A binder for this site on the four helix bundle protein from a Planctomycetota bacterium faced a mixed chemical problem. The surface, mostly helical with some loop, set nonpolar side chains among charged and polar groups, and covering the former risked taking water away from the latter without supplying new partners.

The target sequence was: MPLASFKELIVWQRARVVVVQVYRLASIGRISRDLGFRSQIQRAAVSVMANIAEGAERDNFREFAYLLRVAKASAGELRSHLILAGDLGFCHQEDIERLEDDLVQISSMLTALIKRQVERSAYTRKA

The starting design, a 63-residue minibinder, was: SEEELFRKLLKLHNKYFNTGEITEEELKEARRLYDEFSKMSGNGDLIAEIKAWIEIVERRFKQ

A model of the two together, with the target as the first chain:
Amino acid sequence: MPLASFKELIVWQRARVVVVQVYRLASIGRISRDLGFRSQIQRAAVSVMANIAEGAERDNFREFAYLLRVAKASAGELRSHLILAGDLGFCHQEDIERLEDDLVQISSMLTALIKRQVERSAYTRKA
Amino acid sequence: SEEELFRKLLKLHNKYFNTGEITEEELKEARRLYDEFSKMSGNGDLIAEIKAWIEIVERRFKQ
Repeated sequence: MPLASFKELIVWQRARVVVVQVYRLASIGRISRDLGFRSQIQRAAVSVMANIAEGAERDNFREFAYLLRVAKASAGELRSHLILAGDLGFCHQEDIERLEDDLVQISSMLTALIKRQVERSAYTRKA
Repeated sequence: SEEELFRKLLKLHNKYFNTGEITEEELKEARRLYDEFSKMSGNGDLIAEIKAWIEIVERRFKQ
């Protein structure tokens, strides 16, 4: 089957939920008043979602894997920002832990997708 | 149908994603649905995603 619409990818759907949650966190309390931090955390979150979608649209296994890797890196960046938010007292620890767990799951699913695209790329090249 | 299998899998996935809770019966059902979905579906990307998710949940369930 050719690459499906990015909307059908479970990892994209989960990334979408995380982006909404990050924007909600960023709209209240100390994060809302720290414009630099807010901008960075929102950008990292959107980057996860956007790079999955862009990768799925490339119709090329190697390019899809590359953009999935960028999405995974952005998920790692977002996790780092969330840890800092917790350290600075910007968020309740429960909110941090929930988002962290979501991002670990997203990262694992991205890893599985990346491996698949790499395998598809290698098989196609040898054929 | 493939669409119905996927819909049921996604429902279990979303429940776990939203609540962190899954019963042993639900996990067995997810594995059963995945096994059938993977044989029927031509969508290898979805198969890989669902497999990764089930493996995470199964690992956590044993803990």

All structures and outcomes here were computed, and none of the estimated effects on binding was checked by experiment. Each round began from the current lead, initially the starting design, and mutations were carried forward only when they improved on it.

Round 1 tested E49A, which the calculation strongly disfavored. Glu49, on the binder's third helix, had rested against target Leu9, Ile10, Val11, Met109 and Leu113 while hydrogen bonding to the backbone of Ile10 and Val11. The alanine variant could not be placed reliably on the target. A methyl group cannot accept hydrogen bonds from backbone amides, so the mutation probably removed an anchor.

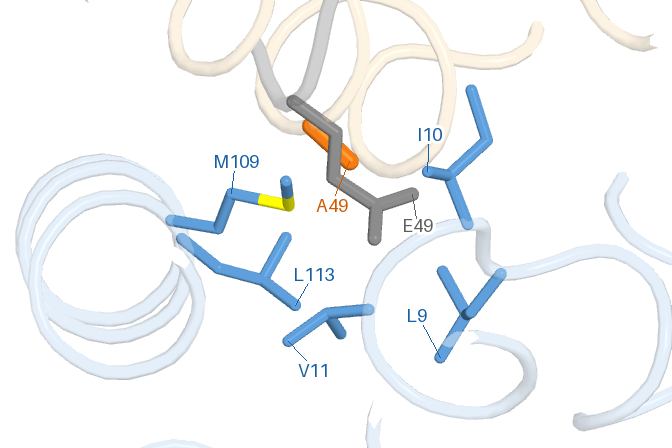
E49A is shown with target Leu9, Ile10, Val11, Met109 and Leu113, with the old side chain gray, the new one orange and target residues blue. Throughout, dashed lines are the polar contacts of just the one model drawn; the text goes by what most predictions agree on, which may be fewer bonds.

In round 2, F17L left the prediction essentially unchanged and was not kept. Phe17, on the binder's first helix, had touched target Arg14, Val17 and Asp102, whereas leucine reached only Arg14. The extra surface covered by the ring apparently contributed little.

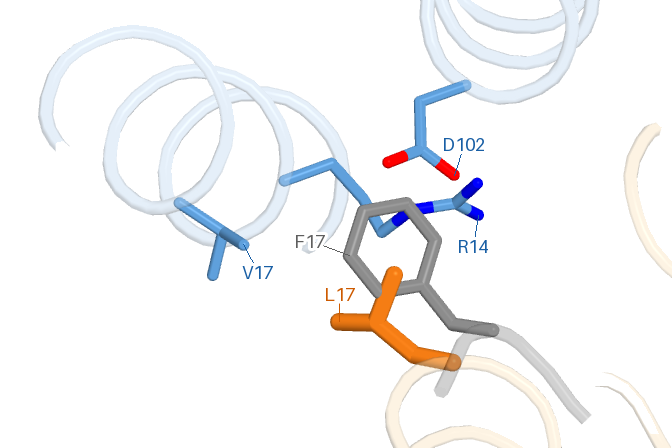
F17L is shown beside target Arg14, Val17 and Asp102.

Round 3 introduced F6Y, and the calculation favored it. Phe6, on the binder's first helix, had only grazed target Ile10. Tyrosine also brushed Met1, Glu8 and Gln13. Its hydroxyl plausibly suited this partly polar patch, although such faint contacts did not establish the reason. The Tyr6 design became the current lead.

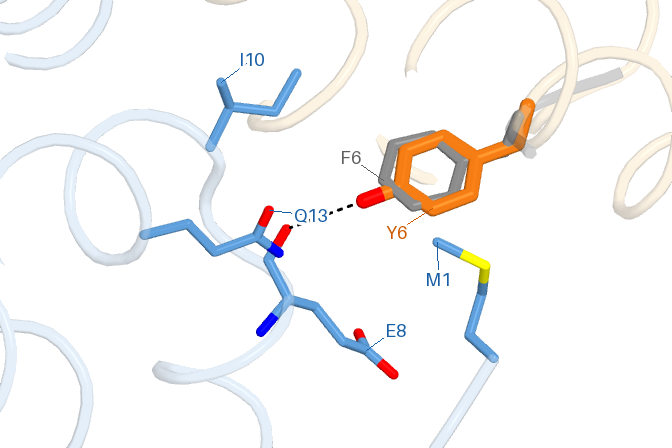
F6Y appears among target Met1, Glu8, Ile10 and Gln13.

R60V, in round 4, was disfavored. Arg60 on the binder's third helix had formed a salt bridge with target Asp101, while valine made no consistent contact with the target. The short, neutral side chain had neither the reach nor the charge to meet that carboxylate, which likely explained the loss.

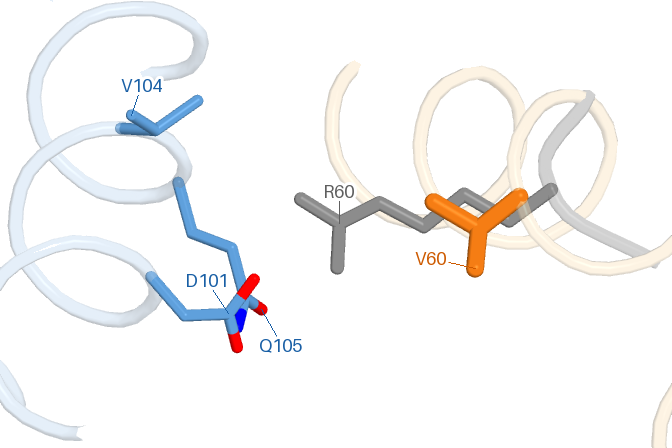
R60V is drawn with target Asp101, Val104 and Gln105.

Round 5 combined N14E and N43V, a pair that was heavily disfavored. Binder Asn14, on the first helix, had been in marginal contact with target Arg14, as had the binder's loop residue Asn43 with target Met1. The variant gave no trustworthy bound arrangement. Those slight contacts did not explain so large a decline, and neither mutation could be blamed individually.

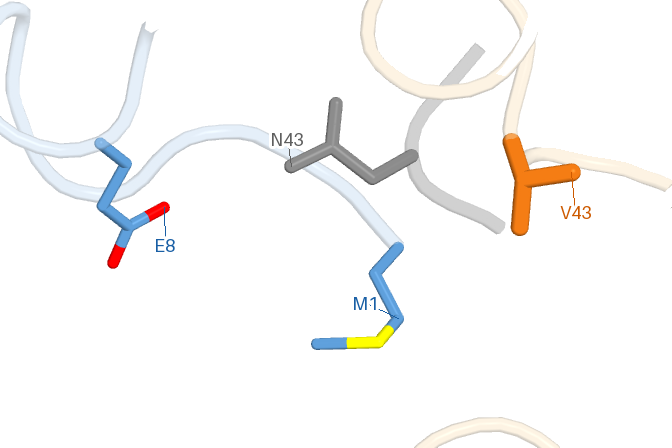
N43V is shown near target Met1 and Glu8.

Round 6 paired L46I with A48V, and the result was favored. Both sat on the binder's third helix. Leu46 had packed against target Ile10, whereas Ile46 merely skimmed Glu8. Ala48 had scarcely reached target Ala112 and Arg116, but Val48 settled against both and against Leu113. Elsewhere, binder Tyr6 gained a hydrogen bond to target Gln13, and binder Leu10 left target Ile10. Better filling of the nonpolar patch by valine was a reasonable explanation, though the mutations were not tested separately. Both joined Tyr6 in the current lead.

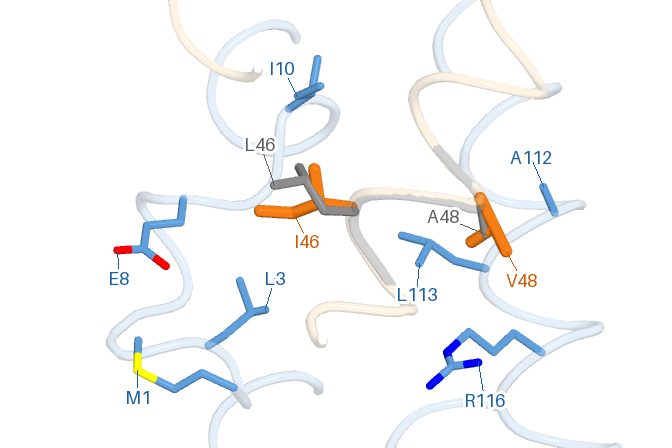
L46I and A48V are shown with target residues including Glu8, Ile10, Ala112, Leu113 and Arg116.

Y6Q and V48Y went in together in round 7 and were disfavored by a wide margin. Binder Tyr6 had contacted target Ile10 and hydrogen bonded to Gln13 and the Glu8 backbone, while glutamine held no lasting contact. Binder Tyr48 kept target Arg116 but lost Ala112 and Leu113, suggesting a ring too large for the patch. Binder Asp45 also lost its salt bridge to Arg116. New contacts, from binder Leu10 and Ile46 to target Ile10 and from the binder's Asn43 backbone to Arg116, evidently did not compensate. Either mutation or both could have been responsible.

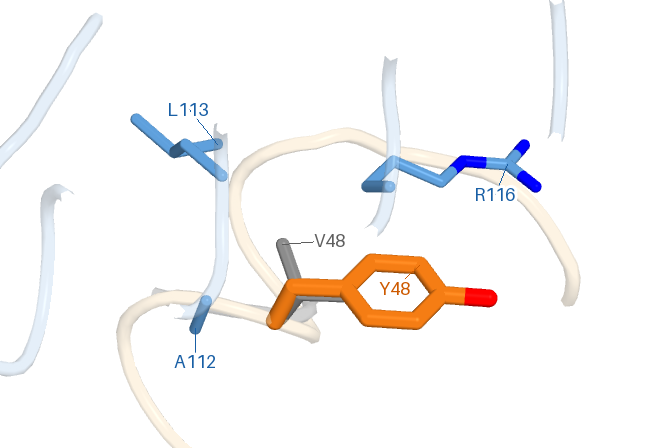
V48Y is drawn beside target Ala112, Leu113 and Arg116.

The calculation was indifferent to G44E in round 8. Gly44, on the binder's third helix, had hardly touched target Arg116. Glutamate formed a salt bridge with it, but neighboring binder Asp45 lost its own. The arginine seemed to have traded one acidic partner for another, and glycine stayed.

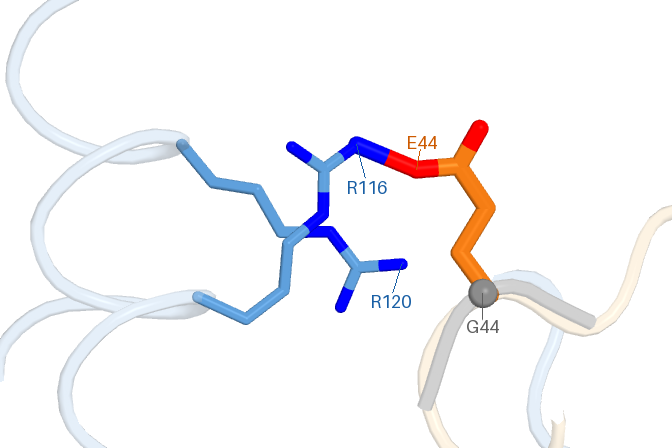
G44E appears with target Arg116 and Arg120.

Round 9 tried V48Q, which was disfavored. Glutamine still lay against target Ala112 and Arg116 but gave up Leu113, while binder Glu3 picked up a contact with target Met1. A flexible side chain with a polar tip probably matched this patch less well than compact, nonpolar valine.

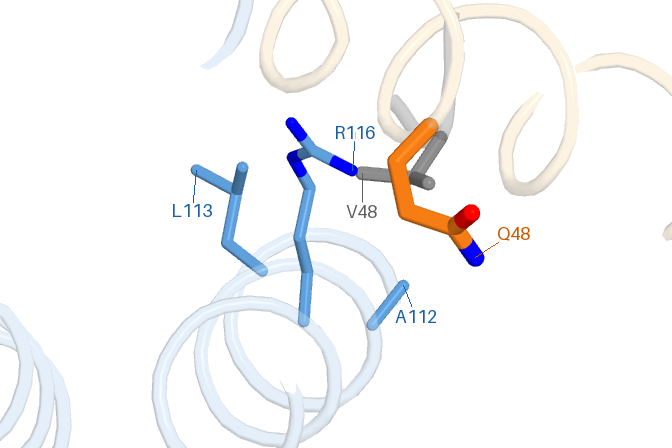
V48Q is shown with target Ala112, Leu113 and Arg116.

In round 10, the calculation disfavored D45I. Asp45, on the binder's third helix, had touched target Leu113, formed salt bridges with Arg116 and Arg120, and hydrogen bonded to Gln117. Isoleucine instead met target Leu3, Leu9, Phe64 and Leu113. Binder Tyr6 also lost its hydrogen bonds, and packing shifted around binder Glu49 and Arg60. The added hydrophobic contact apparently could not repay the loss of a carboxylate well matched to the nearby arginines.

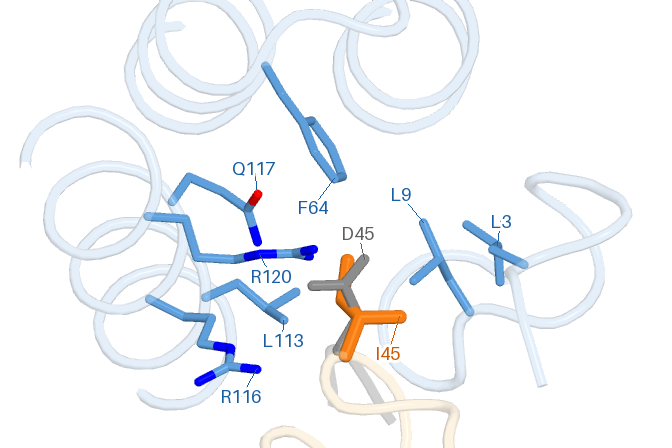
D45I is drawn among target Leu3, Leu9, Phe64, Leu113, Arg116, Gln117 and Arg120.

Round 11 made the mutation R60K, and it was disfavored. Lysine preserved the salt bridge to target Asp101, and binder Glu49 gained contact with target Met109, so the contacts offered no clear cause. Taken with the valine result, this suggested that arginine supplied more than charge, perhaps through the broad hydrogen-bonding edge of its guanidinium group.

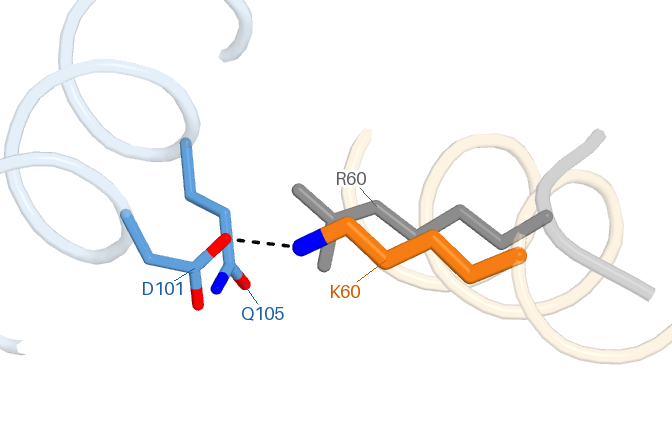
R60K is shown beside target Asp101 and Gln105.

N14E with F17N, in round 12, came out about level with the current lead and was not adopted. Binder Asn14 had by now been hydrogen bonding to target Arg14, whereas glutamate found no stable partner. Binder Asn17 exchanged the ring's packing on target Arg14, Val17 and Asp102 for a hydrogen bond to Gln105. Binder Leu10 regained target Ile10, and binder Tyr6 lost its hydrogen bonds. The tolerance of N14E here cast suspicion on N43V in round 5, although the different backgrounds prevented a firm conclusion.

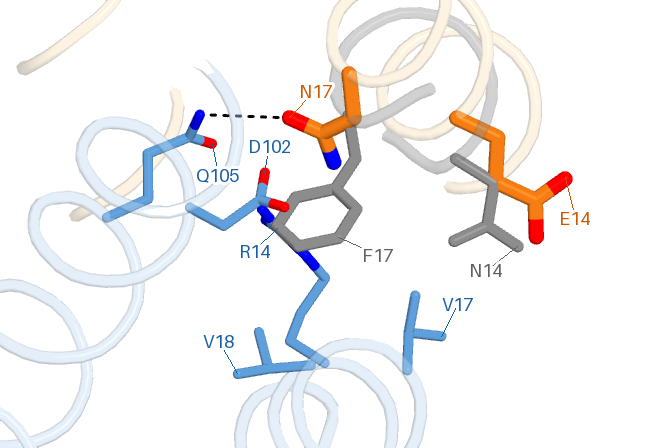
N14E and F17N appear with target Arg14, Val17, Val18, Asp102 and Gln105.

Round 13 brought E49Y and A52L together, and the calculation strongly disfavored them. In the current lead, Glu49 hydrogen bonded to the target backbone at Ile10 and Val11, and Ala52, a helical turn away, lay against target Met109. No dependable complex emerged for the variant. Loss of the carboxylate would fit round 1, but crowding by either larger side chain was also possible.

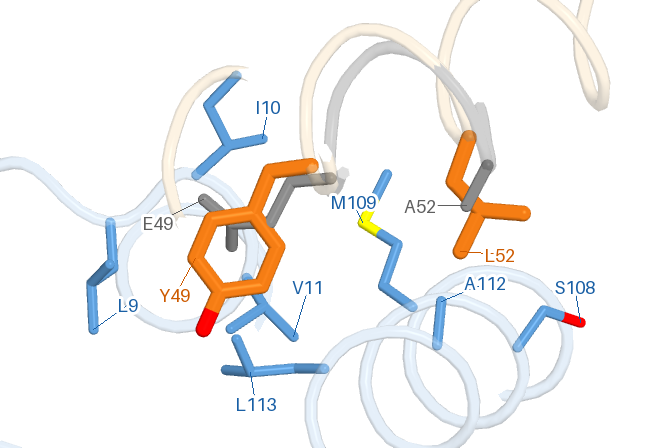
E49Y and A52L are shown with target residues including Leu9, Ile10, Val11, Met109 and Leu113.

Round 14 tested F17Q with E49D, a combination that was sharply disfavored. It altered both the binder's ring over target Arg14, Val17 and Asp102 and its acid at the backbone of target Ile10 and Val11. The variant's placement was too uncertain for new contacts to be read, and this round alone could not divide the effect between the mutations.

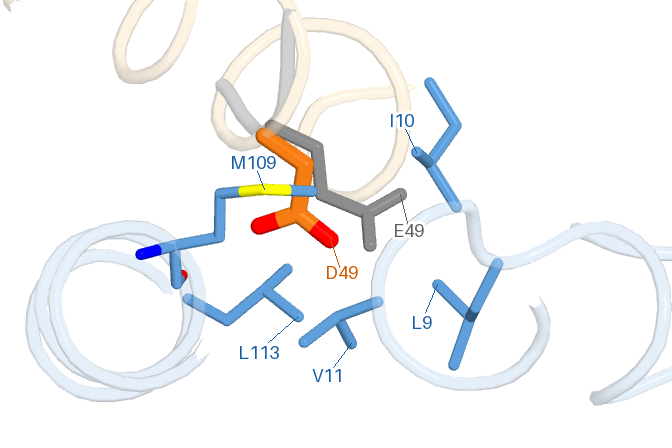
E49D, with the variant laid onto the earlier design's pose, is shown beside target Leu9, Ile10, Val11, Met109 and Leu113.

W53S followed in round 15 and was disfavored. Tryptophan and serine at this position on the binder's third helix both made only glancing contact with target Gln105, so direct contacts explained little. Binder Tyr6 lost its hydrogen bonds, though that had also happened in round 12 without a net cost. The large indole may have helped support the binder's own helices.

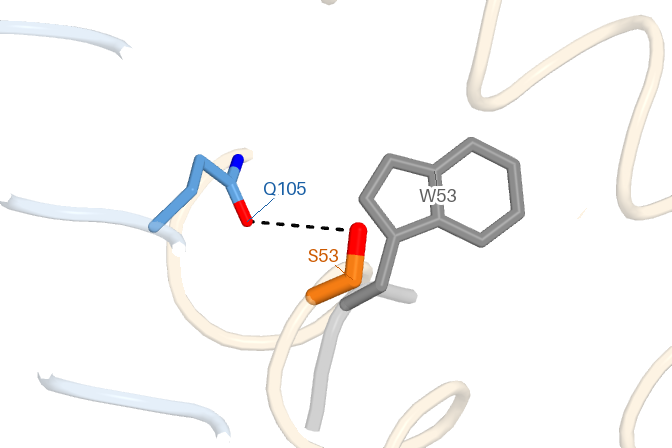
W53S is drawn next to target Gln105.

Round 16 examined Y6R, which the calculation disfavored. Arginine only brushed target Glu8, giving up tyrosine's packing on Ile10 and its hydrogen bonds to Gln13 and the Glu8 backbone. Binder Leu10 regained contact with Ile10. No salt bridge formed despite the nearby acid, and a rigid ring with a polar tip seemed the better fit.

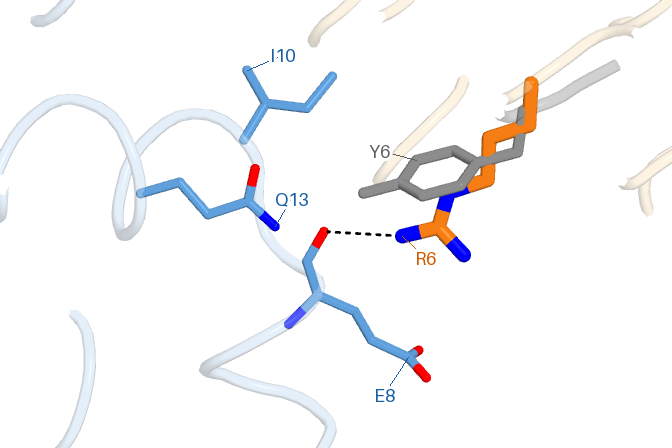
Y6R appears with target Glu8, Ile10 and Gln13.

Round 17 tested E49D alone, and it was favored, becoming the current lead. Aspartate kept the hydrogen bonds to the backbone of target Ile10 and Val11 and the packing on Leu9 and Ile10, while shedding the packing on Val11 and Leu113. Binder Glu2 and Tyr6 gained contact with target Leu3, and Tyr6 with Glu8, as binder Ile50 and Ile56 released target Ile10 and Ser108, respectively. The shorter acid may have reseated the binder while preserving its anchor. The decline in round 14 therefore pointed to F17Q, at least alongside Asp49, though why glutamine differed from the other replacements at position 17 was unclear.

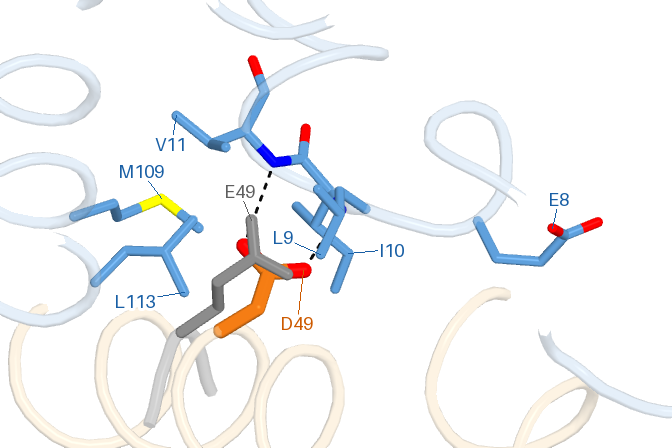
E49D is shown with target Glu8, Leu9, Ile10, Val11, Met109 and Leu113.

That design, carrying F6Y, L46I, A48V and E49D, was the best overall. The calculation favored it greatly over the start, and its interface was predicted with confidence.

Its sequence was: SEEELYRKLLKLHNKYFNTGEITEEELKEARRLYDEFSKMSGNGDIIVDIKAWIEIVERRFKQ

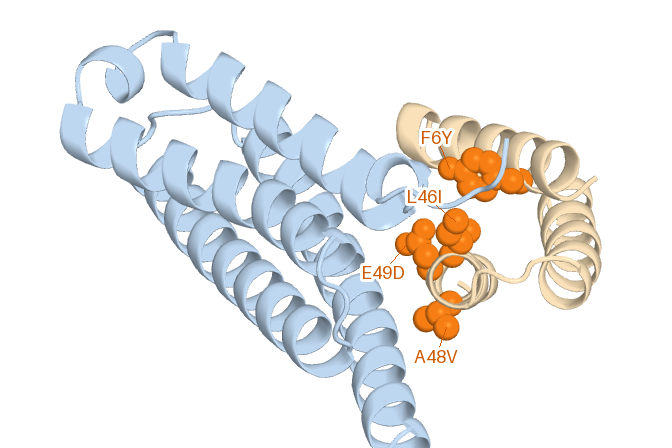
The whole final complex is shown with the target pale blue, the binder pale orange and the side chains that differ from the start as orange spheres.

Overall, the predictions favored a binder whose third helix presented a carboxylate at position 49 to the backbone of target Ile10 and Val11, with aspartate preferred when Phe17 was present. Along that helix they favored Asp45 facing target Arg116, Gln117 and Arg120, and Arg60 facing target Asp101. Between these charges, the preferred design placed compact, nonpolar Val48, introduced together with Ile46, against target Ala112 and Leu113, and kept Ala52 and Trp53 over target Met109. On the first helix, tyrosine was the best residue tried at position 6, beside target Glu8 and Gln13, while position 17 tolerated some changes but gained from none.

The predictions argued against removing the acid at binder position 45 or 49, putting a long polar side chain at 48, shrinking Trp53 to serine, or treating lysine as equivalent to Arg60. Bulky residues at 48 and 52 and valine at 43 remained suspect, having appeared only in disfavored pairs. Extra hydrophobic contact or a new salt bridge brought no predicted gain in binding when it displaced the polar contacts of Asp45.